The binder covered a largely helical surface of a DUF3368 domain-containing protein from the DPANN group. That surface combined an aromatic and aliphatic patch, bordered by charged side chains, with a neighbouring helix and loop. All structures and outcomes described here reflect a computer model's assessment of the interface, and none was measured in a laboratory.

Target sequence: MIISNSSPIIVLGKLGRLDLLKKCCGTVIVPAHVRAEILKKEGAVETLAFQKAVQEKWVLVERVSVHKNLQTSKIGKGEKEAISLAHKKKLVLLLDDDVARSYASMLNVEAHGTLFILYRSHAKKIITKNEAKHLLDTMISQGFYLSTEVYARFIETL

Starting binder, a 94-residue minibinder: DEKDEVKFMKFEFQLQYKNLIKNGLKDRKFLYFFLKNFARRIKKAAKGGGLDEFYDRAKKLLAKVSKRELSPEELFDDIEDLFEEFLDRLDRRQ

Computed backbone of the complex, before any changes:
């Protein structure tokens, strides 16, 4: 069971591989504002995948109050809610934004990015190394930023 | 396996530290919280790894971070050394 921000769901949804979240993490909980962010692109592949996951009840939506220590931060509202919900439930968080991950650390929230799901999927033998590399290359072509150095180092972990 | 999980944890540690510095979050409060979280993750992994010596070293490092006994830069280096020594030990077990 894990909390997720918008970006990991959108990225994996665009890949057609939102199933990797279920297989790696089981139940995924998103705060209400994150759901609202994902639903903005009506008819998009990632939006339809997310809606199906909610209908199948392995993605749950919950309301949360933003933690007082995050109220003045400059991270987005979805990020504030995701960190606050993970803090409240004492669950691991999926979150890609570097600044937001630093705020998660301040609240003792363990956070991982989308790369963690590719890693876990390979470690669990759900995908091969070649499949993980292909998914990563496709994510980058779709706009997921990753420096050449970080790309090479991630491939070395597989 | 244990080695691959520790390799990925080290990868995340180095990446997130670099991003913290790049984004101007050099406040020592942020740095100590970051280091504390990774010291805790190392301690948890060492318990699962079954090596009492390594678990005890991670526990002492966590205490140093919590007490702010060393600079963040010194603690970052200590955590890196601990990752390398743990990986080296896991290698020798194979």
């Amino acid at each position: 069971m894990i909390i997720s921000n918008s970006s990991p769901i959108i990225v994996l949804g665009k890949l057609g591989r939102l199933d990797l979240l279920k297989k790696c993490c089981g139940t995924v909980i998103v705060p209400a504002h994150v759901r609202a962010e994902i639903l903005k692109k009506e008819g998009a592949v990632e939006t339809l995948a997310f809606q199906k996951a909610v209908q199948e009840k392995w993605v749950l939506v919950e309301r949360v109050s933003v933690h007082k220590n995050l109220q003045t931060s400059k991270i987005g509202k979805g990020e504030k809610e995701a960190i606050s919900l993970a803090h409240k439930k004492k669950l691991v968080l999926l979150l890609d934004d570097d600044v937001a991950r630093s705020y998660a650390s301040m609240l003792n929230v363990e956070a991982h990015g989308t790369l963690f799901i590719l890693y876990r999927s390979h470690a669990k033998k759900i995908i091969t190394k070649n499949e993980a590399k292909h998914l990563l290359d496709t994510m980058i072509s779709q706009g997921f930023y990753l420096s050449t150095e970080v790309y090479a180092r991630f491939i070395e972990t597989l | 396996d244990e080695k691959d999980e520790v390799k990925f944890m080290k990868f995340e540690f180095q990446l997130q530290y670099k991003n913290l510095i790049k984004n101007g979050l050099k406040d020592r409060k942020f740095l100590y919280f970051f280091l504390k979280n990774f010291a805790r993750r190392i301690k948890k992994a060492a318990k699962g790894g079954g090596l009492d010596e390594f678990y005890d070293r991670a526990k002492k490092l966590l205490a140093k971070v919590s007490k702010r006994e060393l600079s963040p830069e010194e603690l970052f280096d200590d955590i890196e050394d601990l990752f390398e020594e743990f990986l080296d030990r896991l290698d020798r077990r194979q």

Below, residues numbered up to 94 belong to the binder and higher numbers to the target. At the start, the binder's first helix ran from the target's Tyr119, past Phe154 and Val150, to Asp98. Its second helix lay against Tyr103, Met106 and Glu110.

## Step 1: positions 12, 19 and 33

Glu12, hydrogen-bonded to the target's His112, was mutated to Met, Asn19, beside Asp98, to Arg, and Phe33, against Met106, to Tyr. The modelled interface deteriorated sharply, and the mutations were dropped. The binder could no longer be placed reliably. Methionine cannot reproduce glutamate's hydrogen bond, but any of the three changes could have contributed.

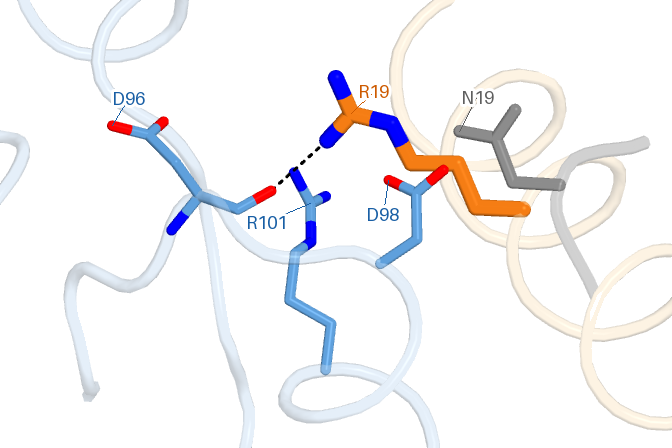
Asn19 to Arg near Asp96, Asp98 and Arg101, with the old side chain gray, the new one orange and target residues blue. Each close-up shows one of several predicted models, with close polar atoms joined by dashes; the discussion ignores those that don't recur across predictions.

## Step 2: positions 11, 37 and 76

Phe11 to Leu altered a first-helix residue nestled among the target's Leu115, Val150, Arg153, Phe154 and Thr157. With it came Asn37 to Met, grazing Ser105 and Asn108, and Phe76 to Tyr, away from the interface. Computed binding fell steeply, so the starting design was kept. No dependable binding mode emerged. Loss of the well-surrounded Phe11 ring was a plausible cause.

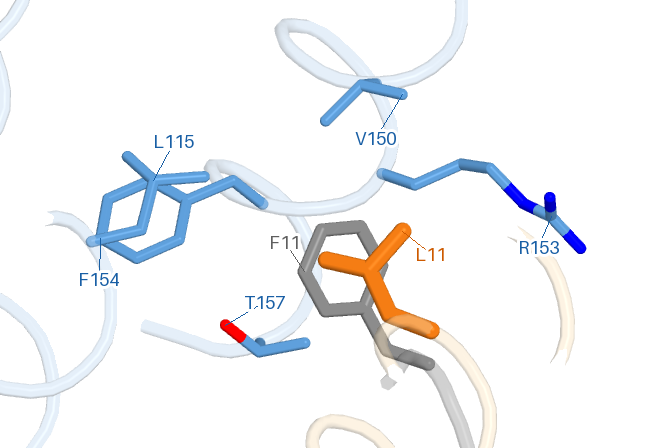
Phe11 to Leu among the target's Leu115, Val150, Arg153, Phe154 and Thr157.

## Step 3: positions 8, 33 and 40

Phe8, resting against the target's Phe116, Tyr119, Phe154 and Thr157, was mutated to Ala. Phe33 to Leu at Met106 and Arg40 to Ser at the edge of Asn108 accompanied it. The variant was predicted to bind far worse and was discarded. Its position on the target was uncertain, perhaps because alanine left the aromatic pocket largely empty.

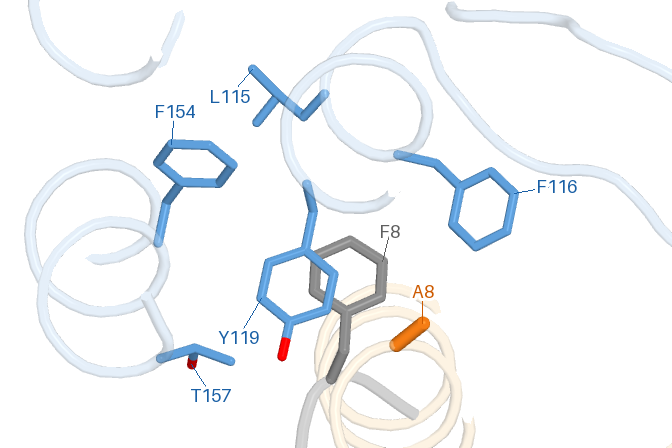
Phe8 to Ala beside the target's Leu115, Phe116, Tyr119, Phe154 and Thr157.

## Step 4: positions 29, 30 and 33

The second helix received Lys29 to Gln, Phe30 to Met and Phe33 to Ala. Lys29 had brushed the target's Met106, both rings had pressed against it, and Phe30 had also reached Tyr103. The modelled interface improved, making this the best design so far.

Met30 lay against Ser102 and Met106, while Ala33 still met Met106 and Gln29 remained peripheral. Asn37 gained a hydrogen bond to the Val109 backbone, and Asn23 left Val99. Smaller side chains may have let the helix seat more comfortably, although no single mutation could be credited.

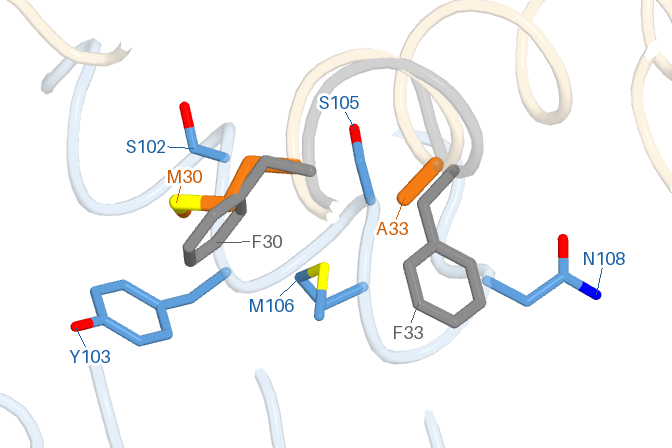
Phe30 to Met and Phe33 to Ala facing the target's Ser102, Tyr103, Ser105, Met106 and Asn108.

## Step 5: positions 19 and 41

Asn19 to Lys replaced a hydrogen-bond partner of the target's Asp98, and Arg41 to Ile a salt-bridge partner of Glu110. The pair was predicted to destabilize the complex greatly and was not retained.

Lys19 formed a salt bridge with Asp98, but Ile41 lost touch with the target. The binder shifted, Lys44 took over Glu110, and Phe8 and Phe11 parted from Thr157. The new salt bridges apparently did not make up for the displacement.

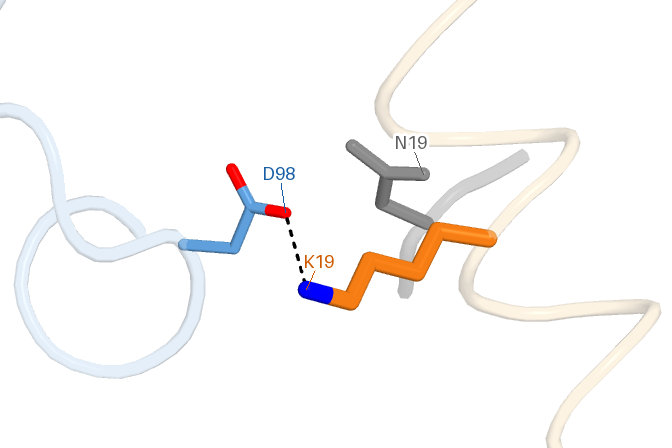
Asn19 to Lys next to the target's Asp98.

## Step 6: positions 4, 12 and 30

The mutations were Asp4 to Val, at a backbone hydrogen bond with the target's Tyr119, Glu12 to Thr, at His112, and Met30 to Gln, at Ser102 and Met106. Computed binding went down heavily, leaving the step 4 design in place. The model settled on no clear arrangement. Threonine may have been too short to reach His112, or glutamine too polar for Met106.

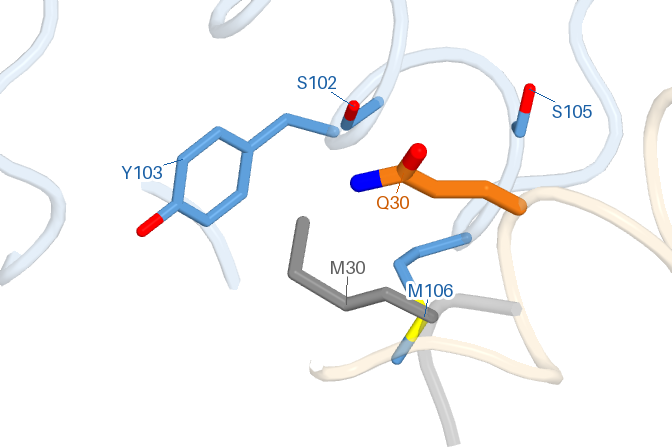
Met30 to Gln, overlaid on the earlier design's pose, near the target's Ser102, Tyr103, Ser105 and Met106.

## Step 7: positions 15 and 34

Leu15, in contact with the target's Val150, was mutated to Thr, and Phe34, which only skimmed Ser105, to Met. This design was predicted to bind more tightly, and both mutations were carried forward.

Thr15 kept the Val150 contact and added a hydrogen bond to Arg153, whereas Met34 stayed marginal. Lys7 engaged Thr157 as Phe8 left it, and the hydrogen bonds of Glu5 and Asn37 lapsed. Threonine's methyl and hydroxyl groups probably suited this border between nonpolar and charged surface, though Met34 may also have helped.

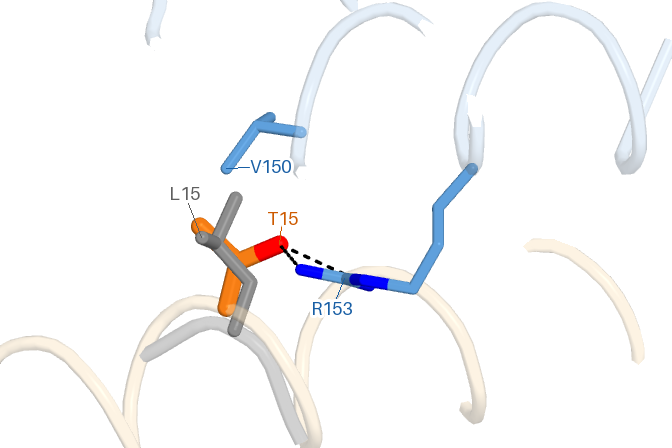
Leu15 to Thr beside the target's Val150 and Arg153.

## Step 8: positions 19 and 40

Asn19 to Gly and Arg40 to Tyr removed side chains hydrogen-bonded to the target's Asp98 and Asn108, respectively. Computed binding was essentially unchanged, and the step 7 design was kept.

Gly19 hardly reached Asp98, and Tyr40 made no lasting contact. Leu20 met Ser102, while Thr15 lost its bond to Arg153. These polar contacts thus appeared dispensable or easily offset.

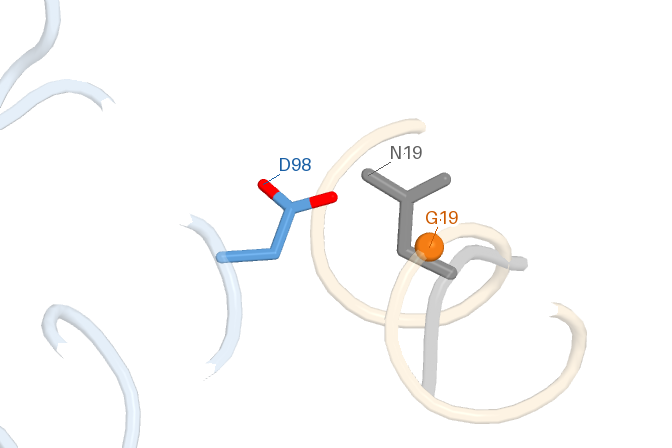
Asn19 to Gly next to the target's Asp98.

## Step 9: positions 11 and 89

Phe11 to Leu, among the target's Leu115, Val150, Arg153 and Phe154, was paired with Arg89 to Glu, off the interface in the fourth helix. The variant was predicted to bind much more weakly and was set aside.

Leu11 held Arg153 and Phe154 but lost Leu115 and Val150, and the hydrogen bonds of Lys7 and Thr15 disappeared. Because Glu89 also stayed clear of the target, an underfilled pocket at position 11 was the likelier explanation.

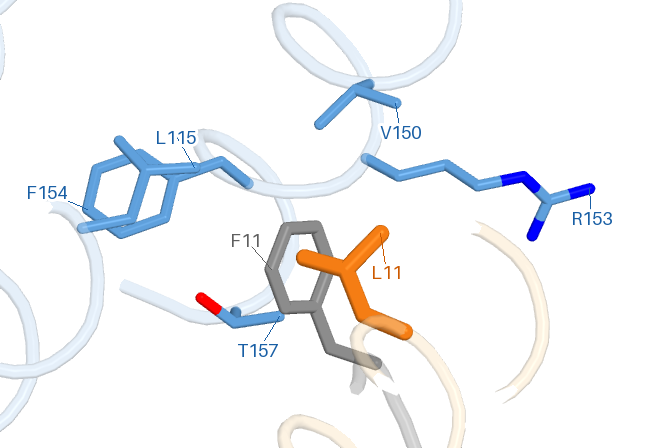
Phe11 to Leu at the target pocket of Leu115, Val150, Arg153, Phe154 and Thr157.

## Step 10: positions 8, 11 and 18

Phe8 to Leu and Phe11 to Ala changed both rings flanking the target's Phe154, and Lys18 to Leu removed a salt bridge with Glu149. The modelled interface deteriorated severely, and nothing was adopted. No trustworthy placement remained, plausibly because much buried nonpolar surface and a charge pair were lost together.

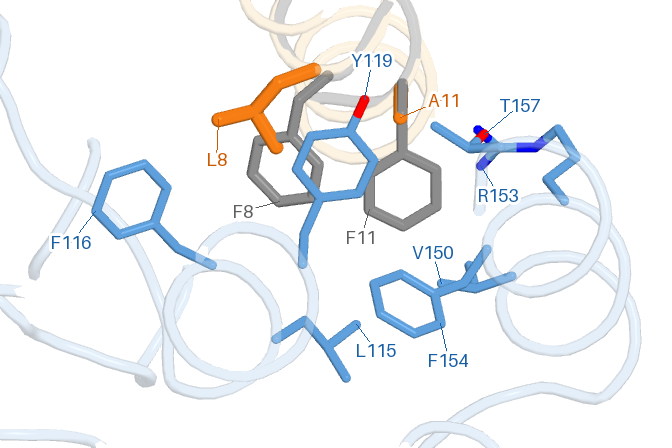
Phe8 to Leu and Phe11 to Ala, overlaid on the earlier design's pose, near the target's Leu115, Phe116, Tyr119, Val150 and Phe154.

## Step 11: positions 8, 11 and 41

Phe8 to Leu and Phe11 to Met, in the same target patch, were combined with Arg41 to Asn, at the Glu110 salt bridge. A large drop in computed binding left the step 7 design ahead. The docking was again unresolved. Hydrophobicity alone may not have replaced the flat rings, although the lost charge confounded that reading.

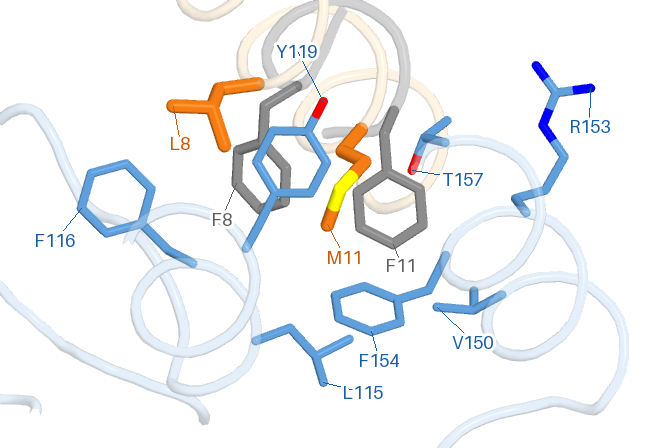
Phe11 to Met and Phe8 to Leu near the target's Leu115, Phe116, Tyr119, Val150 and Phe154.

## Step 12: positions 4, 23 and 44

Asp4, which touched the target's Tyr119 and Ala123, was mutated to Gln. Asn23 to Lys and Lys44 to Arg changed residues without persistent target contacts. Together they were predicted to stabilize the complex, giving a new best design so far.

Gln4 kept the backbone bond to Tyr119 and hydrogen-bonded to the Thr157 backbone, which Lys7 released. Lys23 formed a salt bridge with Asp98, and Arg44 another with Glu110. Phe8 also regained Thr157. Longer polar side chains probably secured the rim of the site, but their separate contributions were unknown.

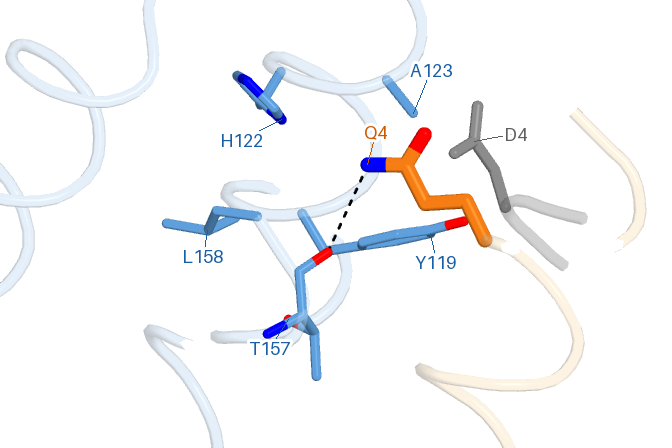
Asp4 to Gln near the target's Tyr119, His122, Ala123, Thr157 and Leu158.

## Step 13: positions 4 and 37

Gln4 to Gly removed the side chain spanning the target's Tyr119 and Thr157, while Asn37 to Met altered one lying loosely by Ser105, Val109 and Glu110. The design was predicted to bind far worse and was not pursued.

Gly4 retained only the backbone bond to Tyr119. Met37 settled against Asn108, Val109 and Glu110, but Thr15 lost its bond to Arg153. Glycine may have loosened the start of the helix, or methionine may have crowded the target's loop.

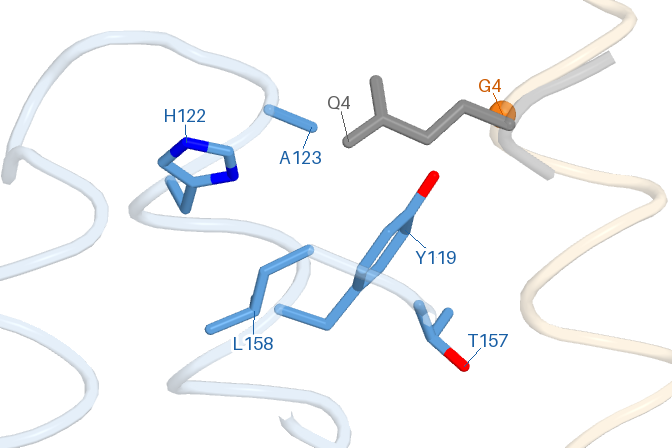
Gln4 to Gly near the target's Tyr119, His122, Ala123, Thr157 and Leu158.

## Step 14: positions 18 and 23

Lys18, paired with the target's Glu149 but close to the like-charged Arg153, was mutated to Ile, and Lys23, paired with Asp98, to Asp. Computed binding went down, so both lysines stayed.

Ile18 scarcely met Glu149 or Arg153, and Asp23 had no stable partner. Losing both salt bridges, and introducing negative charge near Asp98, probably outweighed any relief of repulsion from Arg153.

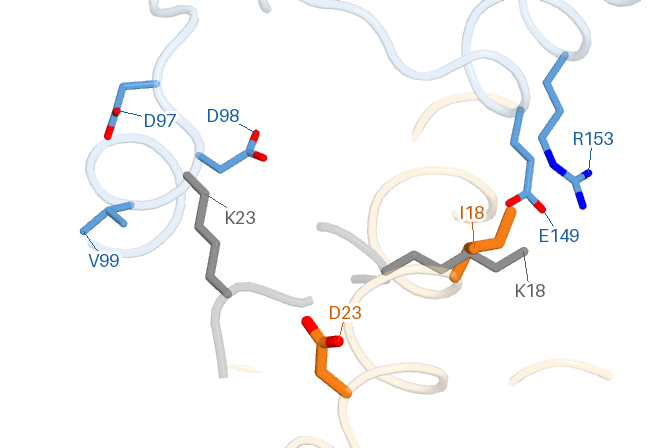
Lys18 to Ile and Lys23 to Asp near the target's Asp97, Asp98, Val99, Glu149 and Arg153.

## Step 15: positions 11 and 37

Phe11 to Tyr added a hydroxyl in the target's pocket by Leu115 and Val150, and Asn37 to Glu added a charge near Ser105 and Glu110. The variant was predicted to bind more weakly, and the step 12 design stood.

Tyr11 hydrogen-bonded to the Val150 backbone and kept Arg153 and Phe154, but gave up nonpolar contact with Leu115, Val150 and Thr157. Glu37 bonded to Ser105 and the Ala111 backbone while lying against Glu110. Poorer pocket filling or the adjacent negative charges may have outweighed the added hydrogen bonds.

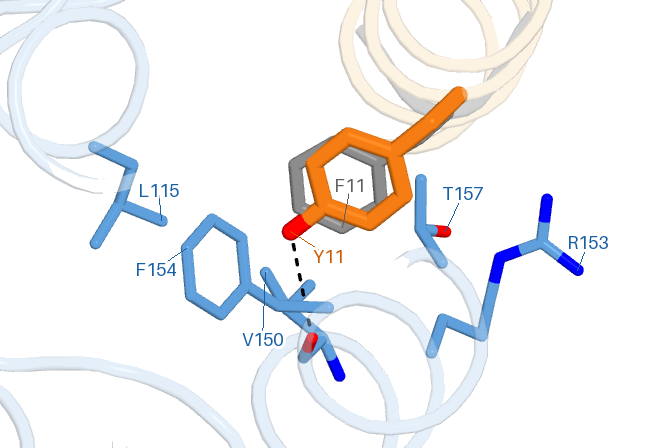
Phe11 to Tyr among the target's Leu115, Val150, Arg153, Phe154 and Thr157.

## Step 16: positions 8, 11 and 20

Phe8 to Tyr and Phe11 to Gln brought polar groups to the patch around the target's Phe154, and Leu20 to Met changed a neighbour of Asp98. The modelled interface deteriorated drastically, and the mutations were rejected. The binder had no well-defined position, possibly because burying those polar groups was too costly.

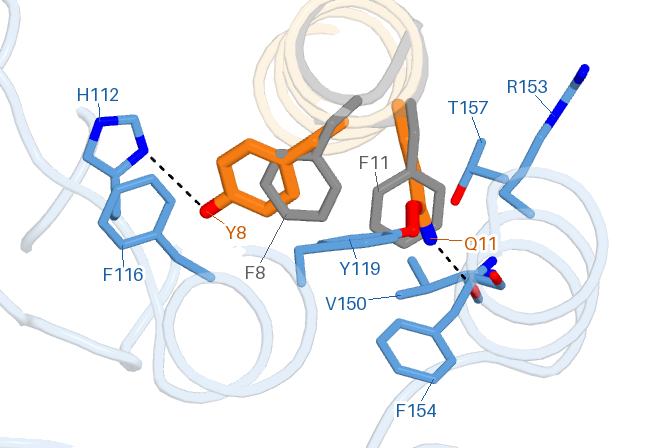
Phe8 to Tyr and Phe11 to Gln near the target's His112, Phe116, Tyr119, Val150 and Phe154.

## The final design and the target's preferences

The best design overall came from step 12 and also carried the mutations of steps 4 and 7. It was predicted to bind far better than the starting design, with a confidently modelled interface.

Final binder: DEKQEVKFMKFEFQTQYKNLIKKGLKDRQMLYAMLKNFARRIKRAAKGGGLDEFYDRAKKLLAKVSKRELSPEELFDDIEDLFEEFLDRLDRRQ

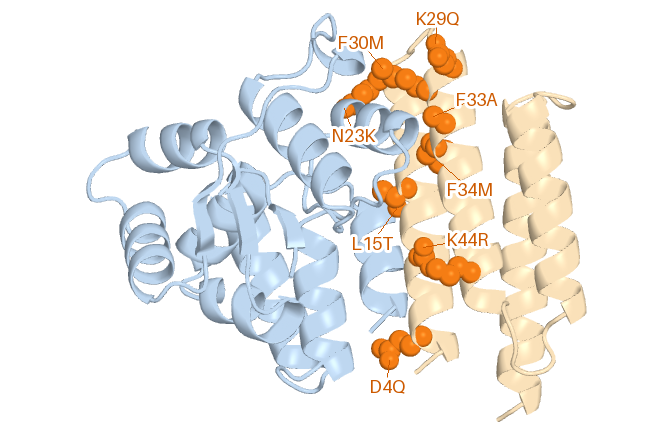
The final complex, with the target pale blue, the binder pale orange and side chains that differ from the start as orange spheres.

The predictions favored phenylalanine at binder positions 8 and 11, filling the target patch formed by Leu115, Phe116, Tyr119, Val150 and Phe154. Every variant that replaced either ring fared worse, though always alongside other mutations. Around that core, they favored polar side chains matched to their partners: Gln4 at Tyr119 and Thr157, Glu12 at His112, and Thr15 at Val150 and Arg153.

On the second helix, the favored combination set flexible Met30 and small Ala33 against Met106 in place of two aromatic rings. At the rim, it was positive charge, with Lys18 facing Glu149, Lys23 facing Asp98, and Arg41 and Arg44 facing Glu110. The predictions argued against shrinking or adding polarity to the two anchoring rings, removing those salt bridges, or accepting extra hydrogen bonds at the expense of a well-filled hydrophobic pocket.